The starting design is a 64-residue minibinder that lays two helices against its target, a polyketide cyclase/dehydrase/lipid transport protein from Actinomycetospora. All structures and binding effects described here are computed, and none was measured.

Target sequence: MVTVVNRLDVDAAPETVFDHVADLRTEAVWNPACRRVDLLGREPLGVGSRFRGTWHGMGTADAEILAFDRPWYWRTRLRFRGVDVDIVGEVTDRERGCHLTLTLELGARGVARPLLPPAGVVLRAAGRRNMRRLAEMLTMPGV

Starting binder: FDIIDFALSLEGEAIDVIKEGERNGGLSERQRKRLERLIKFFRLAAKVLRKLADDDDRRRRRRR

A model of the two together, with the target as the first chain:
């Protein structure tokens, strides 16, 4: 298993950050590797909410929210063929705004396993890029 | 899920990270060189995996 952790300080309320980032449909806005994500059920989001999406090179995945403690914590599992990815989000208070921690937990089966350690290096670097994009999106005016 | 496509997607992701780092900063020379080595690694891995798959196909056809 490979773990990739990224952190971001955000000048916004914890609820704003949680509601935006825990909704997997928004990943297509800030993650250039994500093509599209659709919700397979009704709102509101919570444990058991399911999504279907497409990531470049990884193909289509079904996703399910496994934990949902608004505005502090969520866990969503993406099931690709041969690779599972858990996205874990943690929001903590700051004196001004909040702190977001996004953790990817990757597990692979079979012949893909040896590629995970070097993949972790690439994904950690891509995660830093993605945190810049996410910060830009969360600070954009609502006009 | 194609392991060859996985390796190629990681190559592509590393290339994109380098390109964005060159435009926006925030990528050190050490980080860039490490990513360049990984690009070569994933490219080679994809070639080796493709060659092995092709060799297996030819062996099966000749045995029939």
């Amino acid at each position: 298993m490979v773990t990739v952790v990224n952190r971001l300080d955000v000048d916004a309320a914890p609820e704003t950050v949680f509601d935006h980032v825990a909704d997997l449909r928004t990943e297509a806005v800030w993650n250039p590797a994500c093509r599209r994500v659709d919700l397979l059920g009704r709102e509101p989001l919570g444990v058991g909410s399911r999504f279907r999406g497409t990531w470049h090179g990884m193909g289509t995945a079904d996703a399910e929210i496994l934990a949902f403690d608004r505005p502090w914590y969520w866990r969503t599992r993406l099931r690709f063929r041969g690779v599972d990815v858990d996205i874990v989000g943690e929001v903590t208070d700051r004196e001004r705004g909040c702190h977001l921690t996004l953790t990817l937990e990757l597990g692979a089966r079979g012949v893909a396993r040896p590629l995970l350690p070097p993949a972790g290096v690439v994904l950690r670097a891509a995660g830093r890029r993605n945190m810049r994009r996410l910060a830009e999106m969360l600070t954009m005016p609502g006009v | 899920f194609d392991i060859i496509d996985f390796a190629l997607s990681l190559e592509g992701e590393a290339i994109d990270v380098i390109k964005e780092g060159e435009r926006n900063g925030g990528l050190s020379e050490r980080q860039r060189k490490r990513l360049e080595r990984l690009i070569k690694f994933f490219r080679l891995a994809a070639k080796v995996l493709r060659k092995l798959a092709d060799d297996d196909d030819r062996r099966r056809r000749r045995r029939r």

The binder's first helix places I3, F6, L10, A14 and V17 along a nonpolar, mostly helical stretch of the target from V111 to A126. Its second helix adds L35, L38, F41 and F42. At one end, binder E13, D16 and E20 form salt bridges with a cluster of target arginines, R129, R132 and R133. Each trial edits the template, meaning the best design so far, and is compared with it.

Trial 1. For the F6V/A14F variant, predicted binding is far worse. In the template, F6 rests on target M58 and L115, and A14 on target V122. The variant cannot be placed reliably, so its contacts are unknown. Losing a ring at position 6 or crowding one into position 14 could each be responsible.

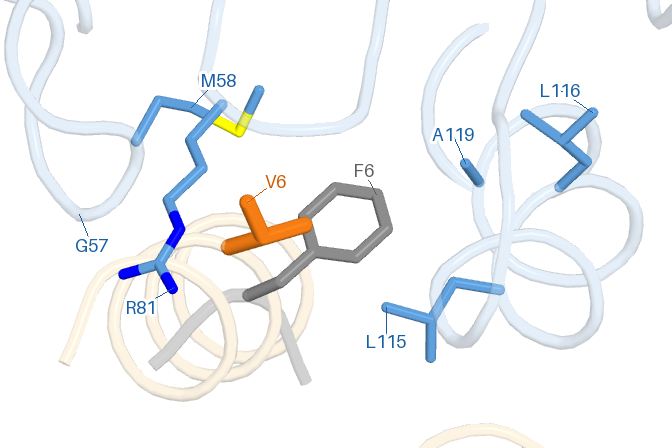
F6V near target M58, L115 and A119, with the old side chain in gray, the new one in orange and target residues in blue. Each close-up shows one of several predicted models, with close polar atoms joined by dashes; a bond that most other predictions lack is treated as absent in the text.

Trial 2. F1K/E20K is expected to make the binder hold the target far less well. Binder F1 lies against target R81, V83 and A112, while E20 pairs with target R132 and R133. No dependable bound arrangement emerges for the variant. Both lysines would bring positive charge near arginines, so repulsion is plausible at either site.

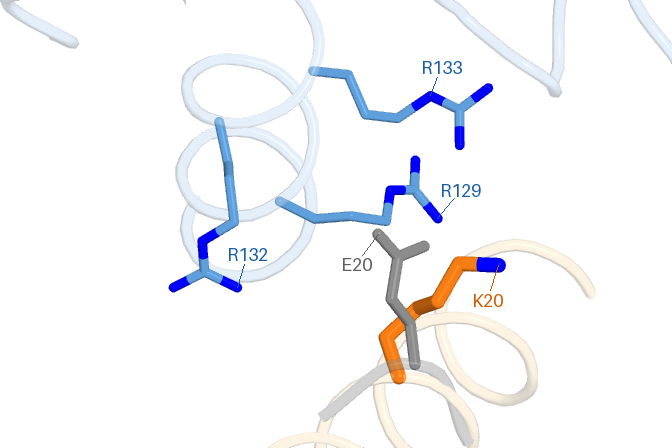
E20K beside target R129, R132 and R133.

Trial 3. Here E20G lowers predicted binding. Glycine gives up both salt bridges and the contact with target R129, which suggests that the acid is useful. Glycine also tends to destabilize helices.

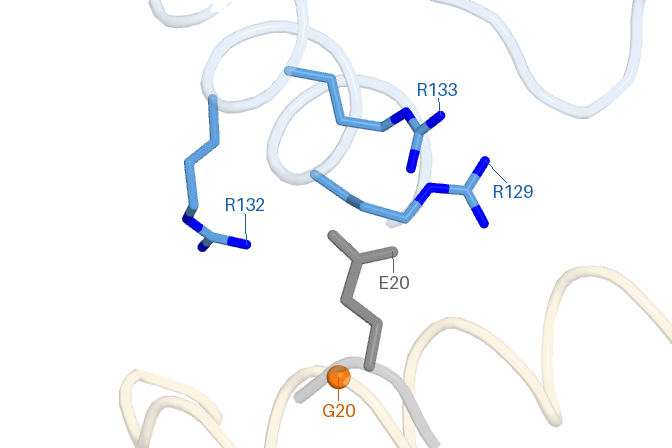
E20G with target R129, R132 and R133.

Trial 4. For the L35V variant, the modelled interface is much weaker. Leucine reaches target V122 and A125, whereas the shorter valine makes no lasting contact. The second helix probably needs that reach to sit well on the target.

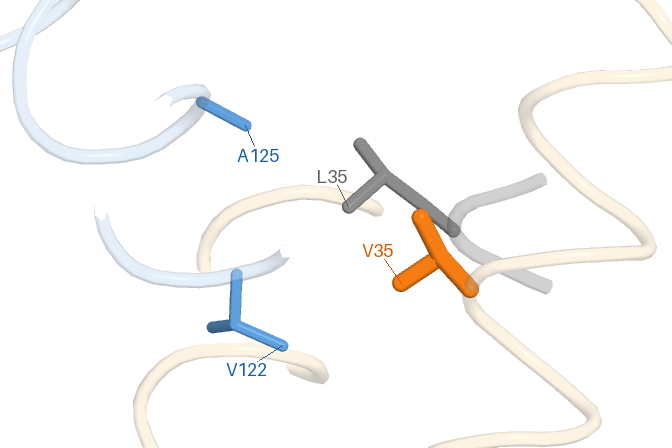
L35V facing target V122 and A125.

Trial 5. S9A leaves the binder's computed affinity about the same. Alanine keeps the contact with target G57 and adds M58, while binder F1 loses target A112. These and other small shifts bring no clear advantage, and the starting design remains the template.

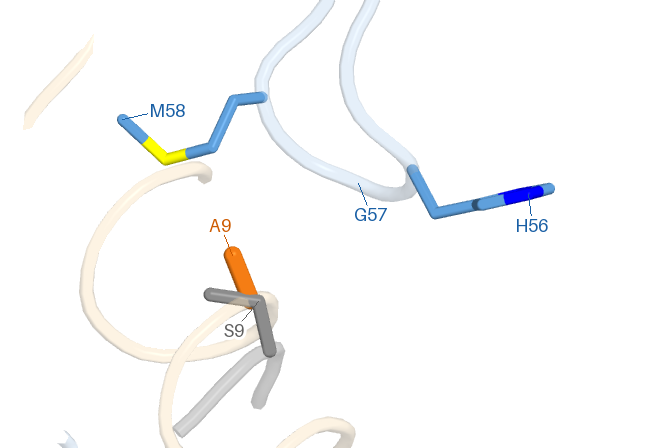
S9A beside target H56, G57 and M58.

Trial 6. Here E20D raises predicted binding. Aspartate still lies against target R129 and pairs with R132, though it no longer bridges to R133. Elsewhere, binder F6 gains target V83, binder F42 gains target L115, and binder L38 loses target V122. The same gains accompany S9A without benefit, so the contacts do not readily explain the improvement. E20D enters the template.

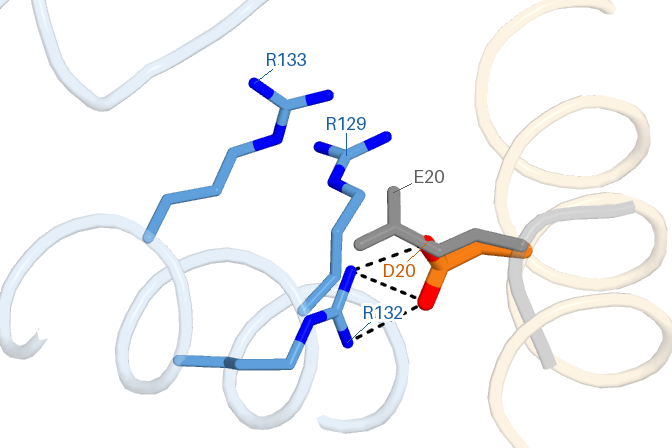
E20D near target R129, R132 and R133.

Trial 7. For the N24E/L38V variant, expected binding is essentially unchanged. Binder N24 rests on target R132, and glutamate there forms salt bridges with both R132 and R133. Binder D20, however, trades target R132 for R129 and R133, so the acids may largely be redistributing partners. Valine at 38 keeps target V121 and adds P118. Neither edit is kept.

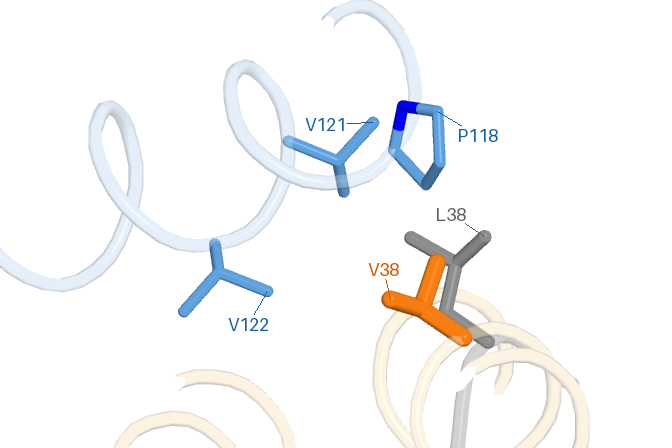
L38V with target P118, V121 and V122.

Trial 8. E13F/N24M is predicted to make the binder bind far worse. Position 13 loses its salt bridge to target R129 and its contacts with V122 and A126, and the new ring meets target A33 and L123 instead. Position 24 leaves target R132 and only grazes R133. The lost charge is a plausible cause, but neither edit is tested alone.

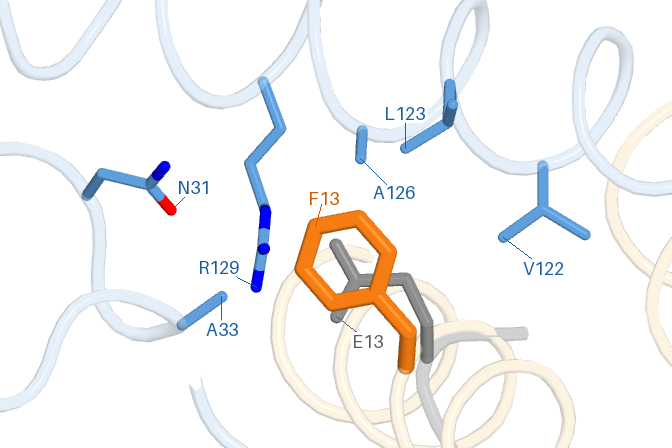
E13F among target A33, V122, L123, A126 and R129.

Trial 9. Here L10M/G12D increases computed binding. Methionine keeps leucine's contact with target A119 and extends to L123, while position 12 has no stable contact before or after. Binder F6 also gains target A119, and binder L38 gains target P118 and V122. The flexible methionine may fit the nonpolar surface better, and replacing glycine may steady the helix, but their shares cannot be separated. Both edits are carried forward.

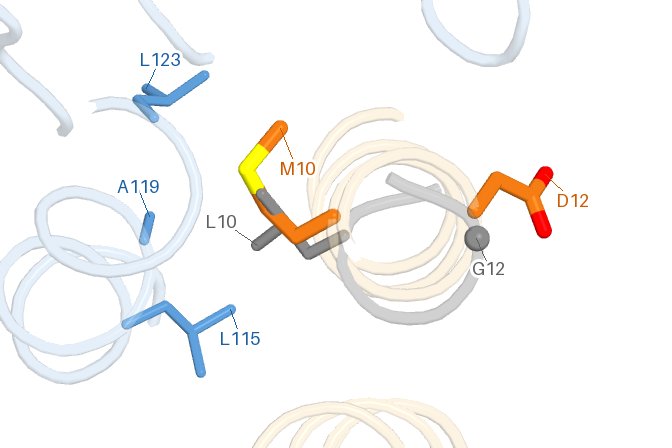
L10M/G12D with target L115, A119 and L123.

Trial 10. For the L35Y variant, the interface is predicted to be weaker. Tyrosine stays on target A125 and adds a hydrogen bond to R128, while binder E13 loses target V122. Taken with L35V, this suggests that the site suits leucine's size and shape, and that an extra hydrogen bond does not offset a poorer fit.

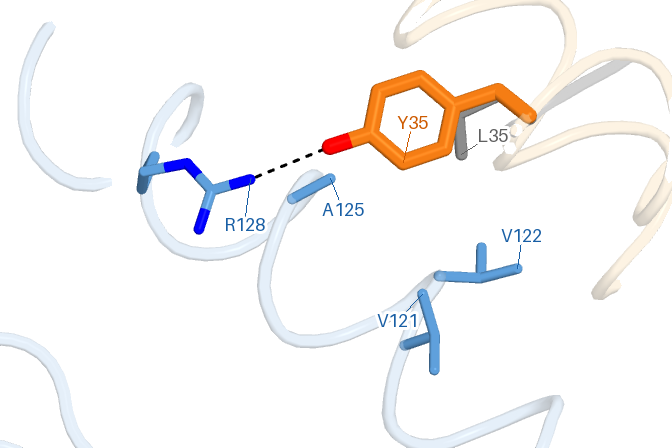
L35Y near target V121, V122, A125 and R128.

Trial 11. L38M makes little difference to the binder's expected affinity. Both side chains cover target P118, V121 and V122, so one medium-sized nonpolar residue appears to stand in for the other. The template keeps leucine.

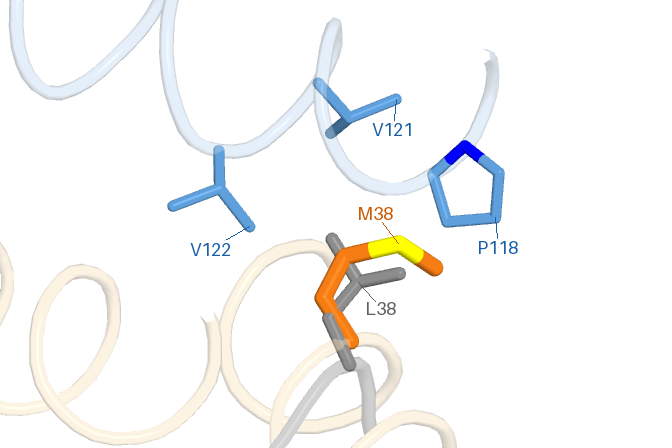
L38M facing target P118, V121 and V122.

Trial 12. Here I3A strengthens modelled binding. Alanine retains target V111 and A112 but gives up L115. Binder D2 gains target G82, and binder E13 loses target V122. A smaller side chain may let the binder's N-terminus settle closer to the target loops. I3A joins the template.

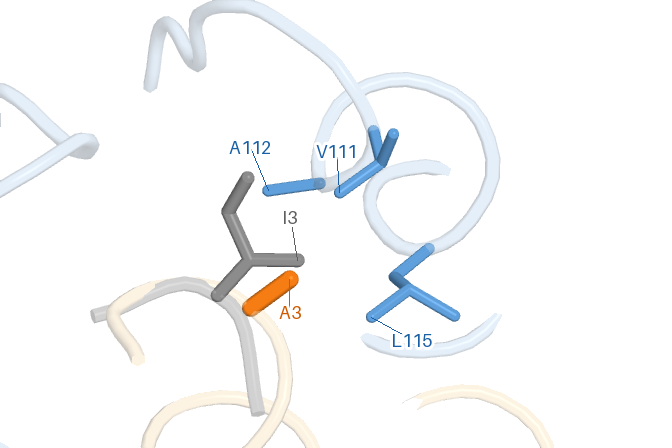
I3A beside target V111, A112 and L115.

Trial 13. For the D12S/Q31Y variant, computed binding is about level with the template. Binder D12 by now hydrogen-bonds to target H56, which serine only brushes. Binder Q31 hardly reaches target R128, whereas tyrosine lies on target V121 and A125 and hydrogen-bonds to the V121 backbone. Binder L35 meanwhile loses target A125. Gains and losses may cancel, and neither edit is retained.

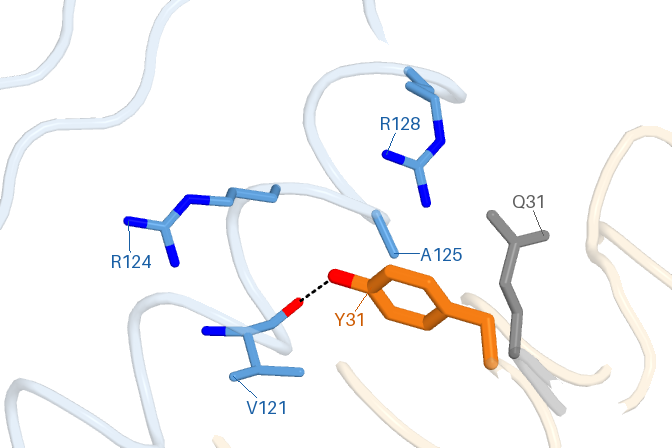
Q31Y with target V121, R124, A125 and R128.

Trial 14. With D16S, the binder is expected to bind about as well as before. A hydrogen bond replaces the salt bridge to target R129. The charge may be dispensable because binder E13 already pairs with that arginine. D16 stays.

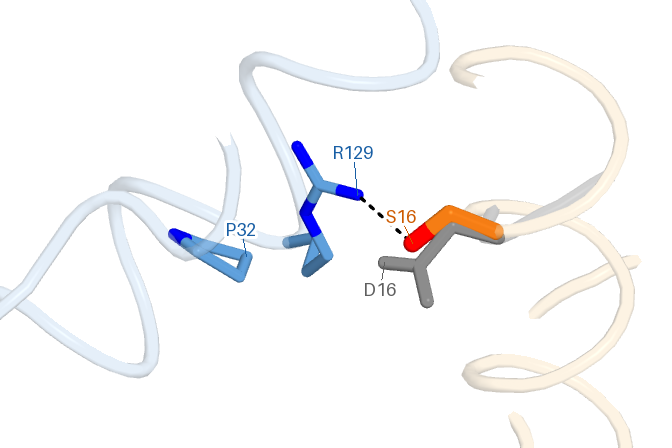
D16S near target P32 and R129.

Trial 15. Here Q31E keeps predicted binding steady. A glancing contact with target R128 becomes a salt bridge. At the rim of an interface, water competes for charged groups, which may explain why the pair adds so little. The edit is not adopted.

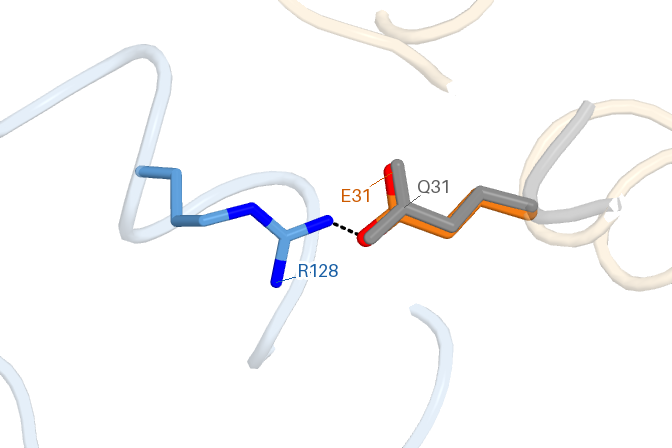
Q31E beside target R128.

Trial 16. For the F42I/L49V variant, modelled binding is far weaker. Binder F42 covers target L115, P118 and A119, but isoleucine only skims target V122. Valine at 49 loses leucine's contact with target V111. Binder L38 and F41 also lose target V122 and L115, respectively. The second helix seems to loosen along its length, and either edit could contribute.

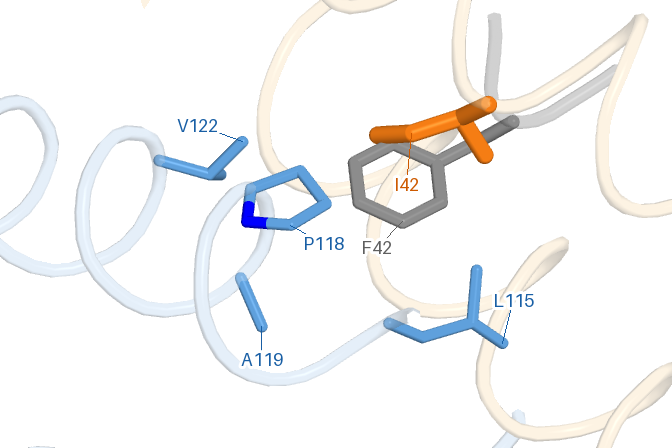
F42I among target L115, P118, A119 and V122.

Trial 17. R34T leaves the binder's predicted hold on the target much the same. Arginine leans on target V121 and threonine scarcely reaches it, so that contact probably contributes little. The template keeps R34.

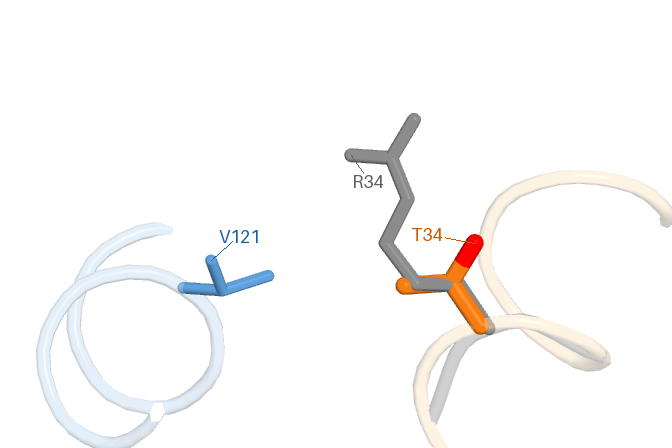
R34T next to target V121.

The best design overall carries I3A/L10M/G12D/E20D. It has a confidently modelled interface and is predicted to bind far better than the starting design.

Final binder: FDAIDFALSMEDEAIDVIKDGERNGGLSERQRKRLERLIKFFRLAAKVLRKLADDDDRRRRRRR

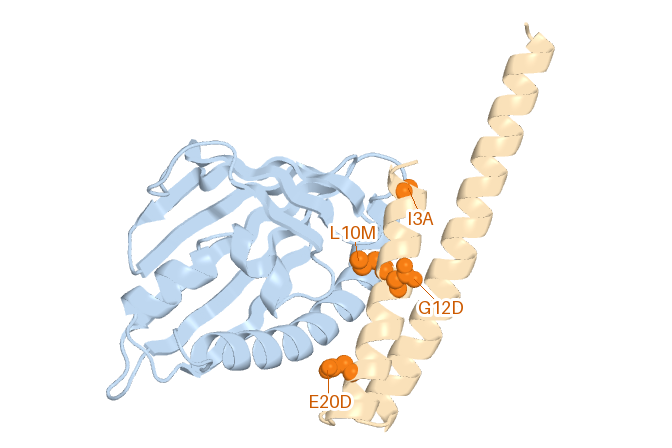
The final complex, with the target in pale blue, the binder in pale orange and the side chains that differ from the start as orange spheres.

The predictions favor a binder that covers the target's nonpolar surface from L115 to A126 with closely fitted side chains: F6, M10, A14 and V17 on its first helix, and L35, L38, F41 and F42 on its second. Single edits support leucine over valine or tyrosine at binder position 35, and alanine over isoleucine at 3, while 38 accepts leucine or methionine. The case for aromatic rings at 6 and 42, a small residue at 14, leucine at 49, and M10 with D12 rests on paired edits and is less certain.

Facing target R129 and R132, the predictions favor acids: aspartate at binder position 20 and probably glutamate at 13. Binder positions 9, 16, 31 and 34 tolerate the changes tried, and variants with added salt bridges at 24 or 31 show no clear gain. The changes to avoid are removing or reversing the charge at 20, shortening the large side chains in the nonpolar core, and putting bulky rings where smaller residues already fit.